The target is a Roadblock/LAMTOR2 domain-containing protein from Gammaproteobacteria.

Target sequence: MSAIEIEQQLEQLCNVSEDLLLCMVVSSDGLVIAHHGSVSEPDLFGAYFFELKVVCEKIIAELDCDGVSEIFIRSRNGAVTLFPINGKGYLACLSSARINAGKVQMLAWKYVNKISGLL

Starting minibinder sequence: SEEEEIRKLKAKVEALLIHLKYIARKNGYEKEVKKIVEEVEEVLSNPEKITLENLSKAKDELQKAIKKYGNDPDTVERILKVYA

Predicted structure:
Amino acid sequence: MSAIEIEQQLEQLCNVSEDLLLCMVVSSDGLVIAHHGSVSEPDLFGAYFFELKVVCEKIIAELDCDGVSEIFIRSRNGAVTLFPINGKGYLACLSSARINAGKVQMLAWKYVNKISGLL
Amino acid sequence: SEEEEIRKLKAKVEALLIHLKYIARKNGYEKEVKKIVEEVEEVLSNPEKITLENLSKAKDELQKAIKKYGNDPDTVERILKVYA
């Protein structure tokens, strides 16, 4: 596994659209493996996303659904989307309000596959 | 600057607290860590207590607890390295 190769993929993802502001790969244990974009404390957000994922998984299981396929948080001026990487971690994307969740998912999907091969 | 050092150290303490709470819940040690969690949360919730001294002590206590109650040595080692 190479954090440098994963960061290169995140840079490419953020370059696909100016509306993708921060991309981060977090391990299944909640530790940031790599990120691209401006953020003051990336490792803290790794822990935040881990805690969010744990709560969301508990909620969906209590409602008798089969696992979390994505998490989407929308604000007036931006959004965060989390995409699982088949038990290896998650890809977190911060996007502007100008791009919708469907487009973020479409742009991120191929990078999730590429990053899965690097983990 | 001291303000930047405080900000960085506070972030480490917040992240370590999240990890400890998860480890304790997963491994069945919630009662054993309750006091440490409450003491750290008290520091984090009171701006007057957010000092380098208090945060450094909180970090040390959280790291010790993670080592003590973490069942997976590899996960513990990774957490301690990231938030050193």

All structures and effects on binding below are computed, so take them as plausible estimates rather than measurements.

## Step 1: T75R, I79Y, Y83H

Together, T75R, I79Y and Y83H on binder helix 4 ranked lower than the starting design, which remained the parent. T75 had hydrogen-bonded to target D29, I79 had rested on target L31, and Y83 had contacted target L31 and D43. The variant could not be placed reliably on the target. Crowding by the larger residues at 75 and 79 was plausible, but no single mutation could be blamed.

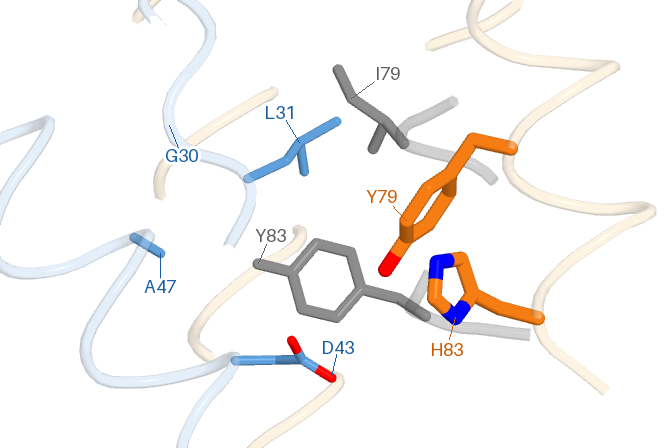
Y83H and I79Y overlaid on the parent's pose, with old side chains in gray, new ones in orange, and target G30, L31, D43 and A47 in blue. Throughout, dashed lines are the polar contacts of just the one model drawn; the text counts only contacts that most of the models share.

## Step 2: E14L, I18H, Y22W

On helix 1, the combination of E14L, I18H and Y22W was predicted to be harmful and was dropped. The original residues faced a target helix: E14 grazed its L44 and Y48, I18 lay against its A47, Y48 and E51, and Y22 covered its F50 and V54. No dependable binding mode emerged, perhaps because histidine was too polar or tryptophan too large for that surface.

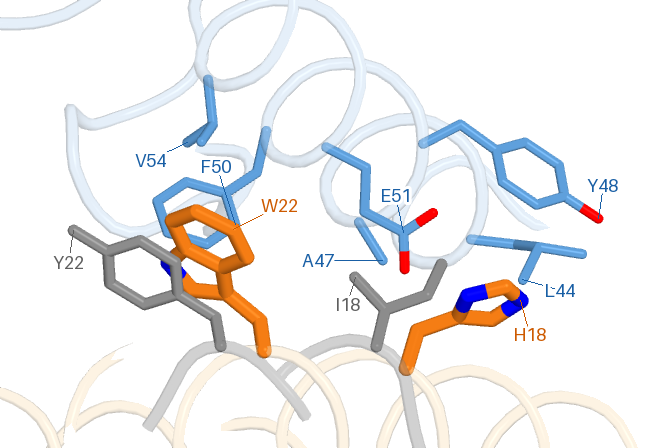
I18H and Y22W beside target L44, A47, Y48, F50, E51 and V54.

## Step 3: I18Y

With I18Y alone, the modelled interaction got weaker, so isoleucine stayed. It had fitted against target A47, Y48 and E51, whereas tyrosine left the binder's position uncertain. The space between the helices probably suited a compact aliphatic side chain better than a long, rigid ring.

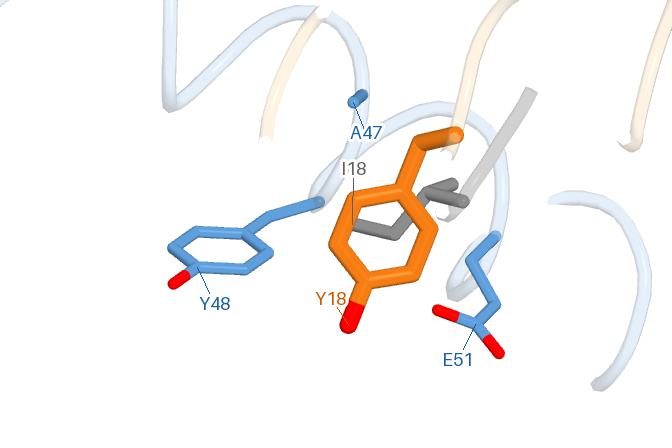
I18Y with target A47, Y48 and E51.

## Step 4: E14W, I18L, V82A

The set of E14W, I18L and V82A was expected to hurt and was discarded. It added bulk near target L44 and Y48, shifted the branching of the side chain facing target A47, and trimmed the helix 4 residue lying on target L31 and D43. The resulting complex was too uncertain to show which change mattered.

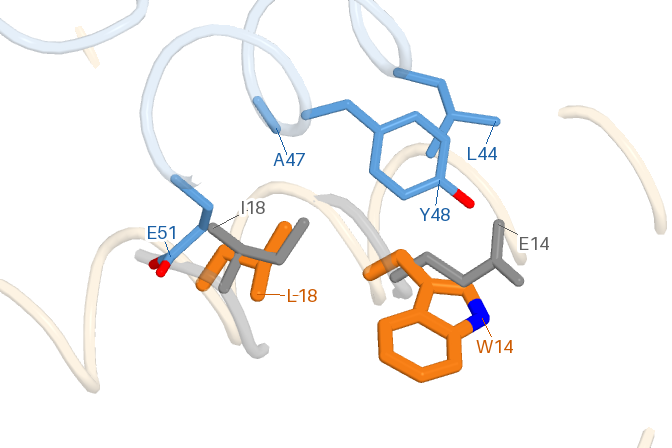
I18L and E14W near target L44, A47, Y48 and E51.

## Step 5: V82A

By itself, V82A was predicted to be harmless, though with no gain the parent kept valine. Alanine only brushed target L31 and D43, where valine had sat snugly, so that packing seemed dispensable. This pointed to E14W, I18L or a combined effect as the cause of the loss in step 4.

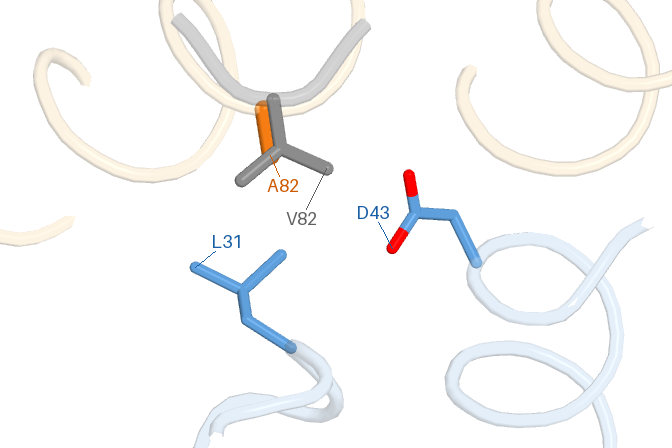
V82A next to target L31 and D43.

## Step 6: Y83K

Y83K was expected to reduce affinity and was not kept. The tyrosine, near the end of helix 4, had leaned on target L31 and D43 and hydrogen-bonded to the D43 backbone. With lysine, the binder found no convincing placement. A flexible positive side chain apparently could not stand in for tyrosine, even beside an aspartate.

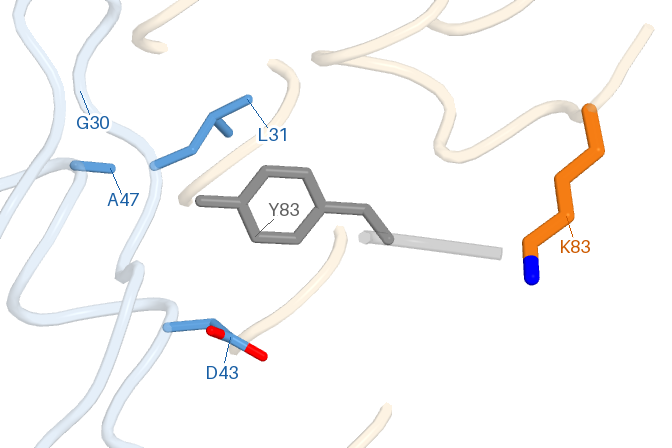
Y83K overlaid on the parent's pose, with target G30, L31, D43 and A47.

## Step 7: R25I, T75G

Pairing R25I with T75G gave a lower-ranking design, and the parent stood. R25 on helix 1 had no lasting contact with the target, while T75 had touched and hydrogen-bonded to target D29. Glycine removes that side chain and tends to destabilize helices, which made T75G the likelier culprit. However, it was not tested alone, and the variant's placement was unreliable.

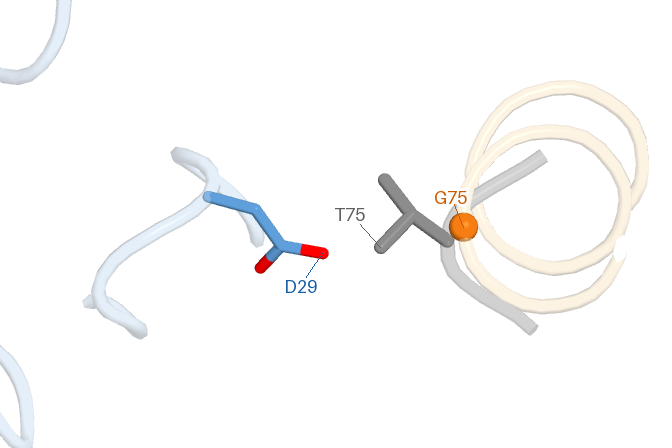
T75G beside target D29.

## Step 8: Y83F

The modelled interaction got stronger with Y83F, and this variant became the parent. Phenylalanine kept the ring against target L31 and D43 but gave up the hydrogen bond to the D43 backbone. Elsewhere, binder H19 gained a contact with target F50. Taken with Y83K, this suggested that the ring was the useful part. A hydroxyl must shed water to enter an interface, and this one may not have repaid that cost, or its removal may have let the binder settle better.

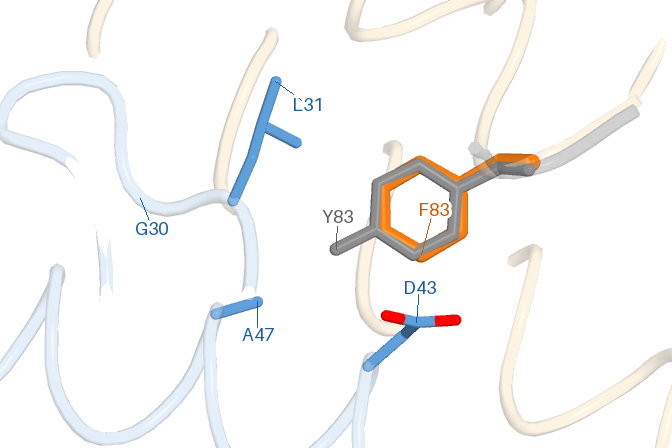
Y83F with target G30, L31, D43 and A47.

## Step 9: K8R, A15G

K8R and A15G on helix 1 left the ranking about the same, and neither was carried forward. Arginine skimmed target E41 just as lysine had. A15 had rested on target L44, while glycine made only glancing contact with target L44 and A47. The methyl group seemed to contribute little, unless the two mutations offset each other.

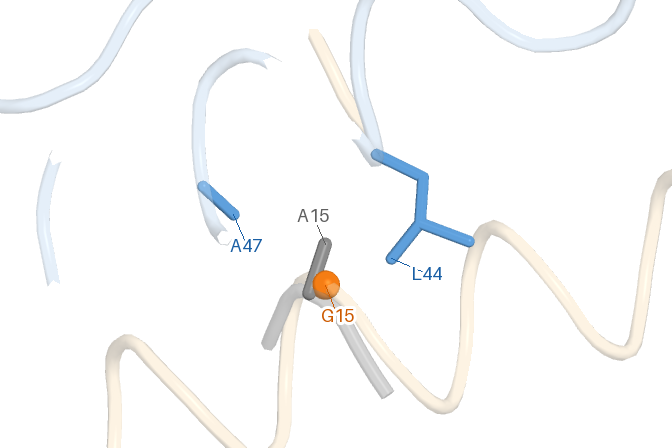
A15G near target L44 and A47.

## Step 10: A11Y

A11Y was predicted to be harmful, so alanine was retained. Its methyl group on helix 1 had nestled against target E41 and L44. With tyrosine there was no trustworthy arrangement of the two chains, probably because they approached too closely here to admit a ring.

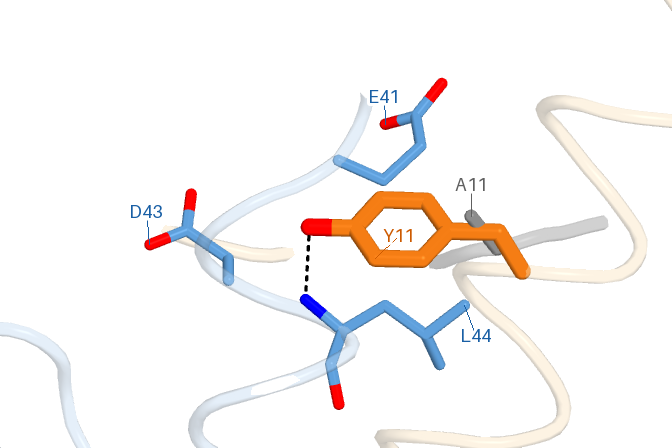
A11Y with target E41, D43 and L44.

## Step 11: Y22I, E61K

Y22I with E61K was expected to enhance affinity, and both entered the parent. Isoleucine kept the tyrosine's contacts with target F50 and V54 and added target E51, so a branched aliphatic group may have fitted this largely hydrophobic patch better. Position 61 on helix 3 made no persistent target contact in either form. Its charge reversal could still have favored this acidic site from a distance, so the credit could not be divided.

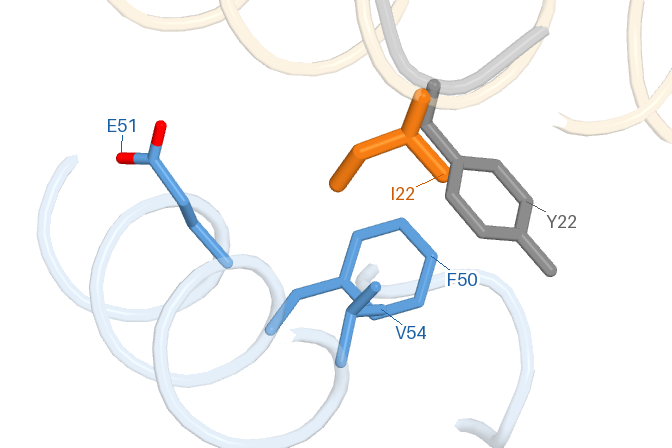
Y22I against target F50, E51 and V54.

## Step 12: E14I, V40A, P73K

The variant carrying E14I, V40A and P73K ranked higher and became the parent. E14 had by now been lying against target L44, and isoleucine reached both L44 and Y48 of the target while removing a negative charge near an acidic surface. Positions 40 on helix 2 and 73 on helix 4 did not consistently touch the target before or after. They might have acted through the binder's fold, since replacing proline can steady a helix, but none of the three was isolated.

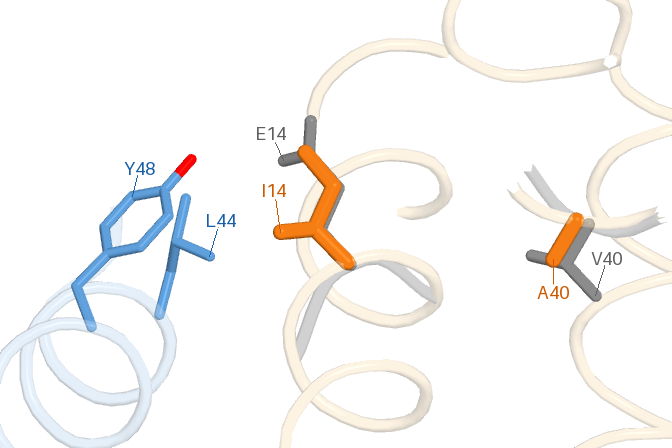
E14I and V40A, with target L44 and Y48.

## Step 13: I14K

I14K made no appreciable difference to the modelled interaction, and isoleucine stayed. Lysine held on to target L44, presumably through its aliphatic stem, but lost target Y48. That contact therefore looked optional. If position 14 had helped in step 12, losing the glutamate may have mattered more than gaining a hydrophobic residue.

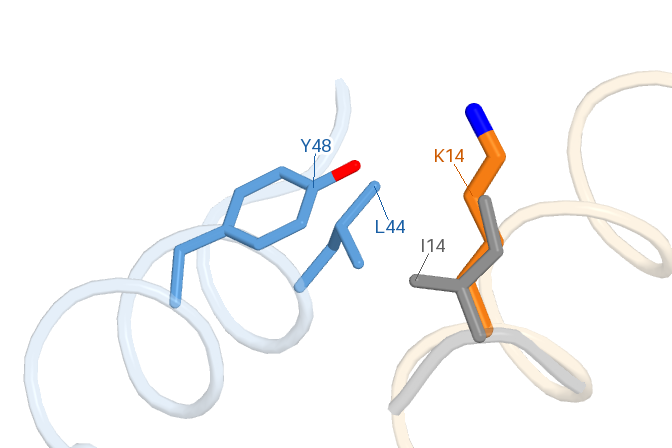
I14K beside target L44 and Y48.

## Step 14: R7G

R7G ranked about level with the parent and was not adopted. The arginine, early in helix 1, had formed a salt bridge with target E41, and glycine made no regular contact in its place. Salt bridges exposed to water often contribute little, which may have been the case here.

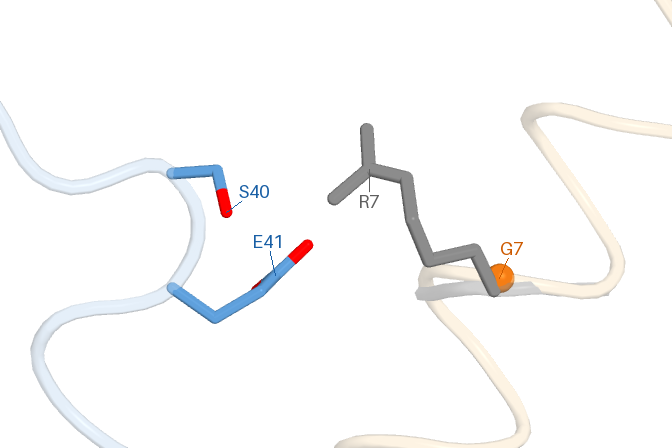
R7G near target S40 and E41.

## Step 15: K8S, R78Q

Combining K8S and R78Q was expected to reduce affinity sharply, and both were rejected. K8 had only grazed target E41, whereas R78 on helix 4 had formed a salt bridge with target D29 and lain against target L31. Neutral glutamine cannot supply that charge pairing, so R78Q was the stronger suspect. This remained an inference, as the mutations came together and the variant could not be positioned with confidence.

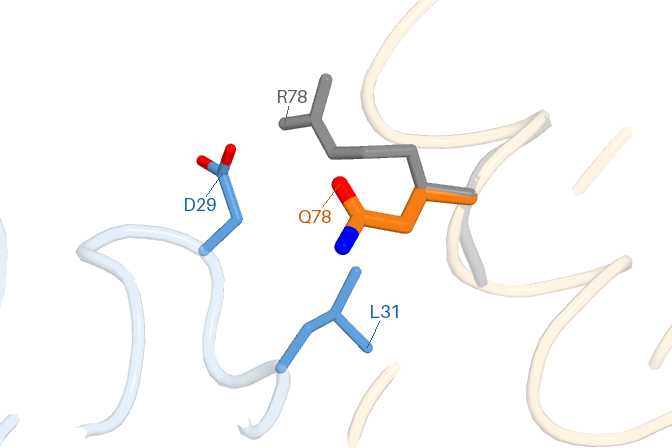
R78Q overlaid on the parent's pose, with target D29 and L31.

## Step 16: A15I, V82M

With A15I and V82M, the modelled interaction got far weaker, leaving the parent unchanged. A15 had lightly touched target L44 and A47, and V82 had sat against target L31 and D43. Both positions had tolerated smaller residues earlier, so overcrowding at one or both was a reasonable explanation, although no reliable complex was available to confirm it.

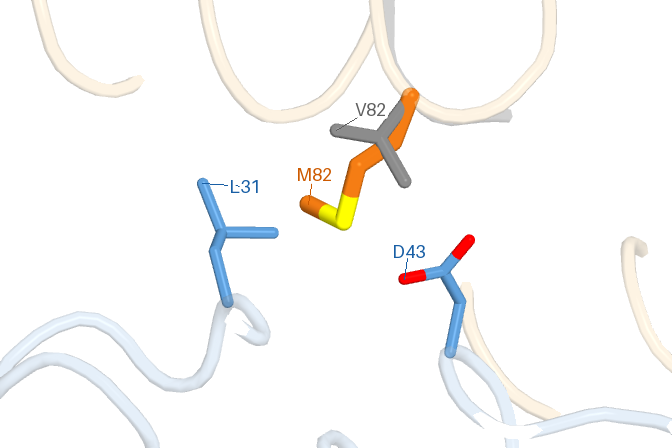
V82M overlaid on the parent's pose, with target L31 and D43.

## The final design and what the predictions favor

The best design came from step 12 and ranked far higher than the start, with a confidently predicted interface. It carried E14I, Y22I, V40A, E61K, P73K and Y83F.

Final sequence: SEEEEIRKLKAKVIALLIHLKIIARKNGYEKEVKKIVEEAEEVLSNPEKITLENLSKAKDKLQKAIKKYGNDKDTVERILKVFA

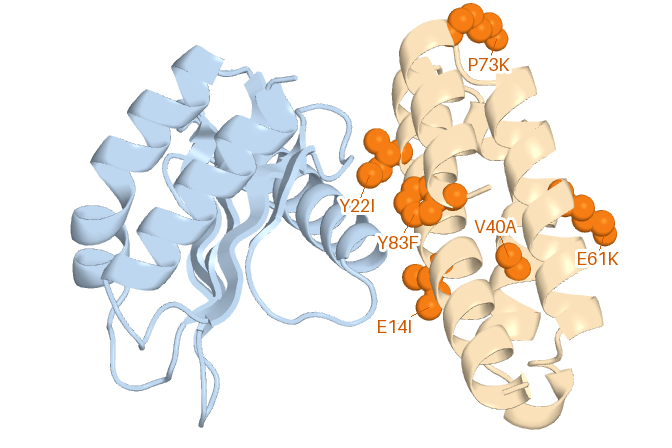
The final complex, with the target in pale blue, the binder in pale orange, and side chains that differ from the start as orange spheres.

The predictions favor a binder whose helix 1 lays compact, mostly nonpolar side chains along the target helix from L44 to V54. That means a small residue at binder position 11, isoleucine at 18 and 22, and probably alanine or glycine at 15, with H19 reaching target G30 and F50. Position 14 can be isoleucine or lysine, and the salt bridge from R7 appears optional.

On helix 4, they favor phenylalanine at 83 against target D43, and valine or alanine at 82. They also support keeping T75 and R78 as partners for target D29, and I79 against target L31, although those three were changed only in combinations.

The clearest things to avoid are tyrosine at binder positions 11 or 18 and lysine at 83. Evidence from combined mutations also argues against enlarging 15 and 82 or removing the positive charge at 78.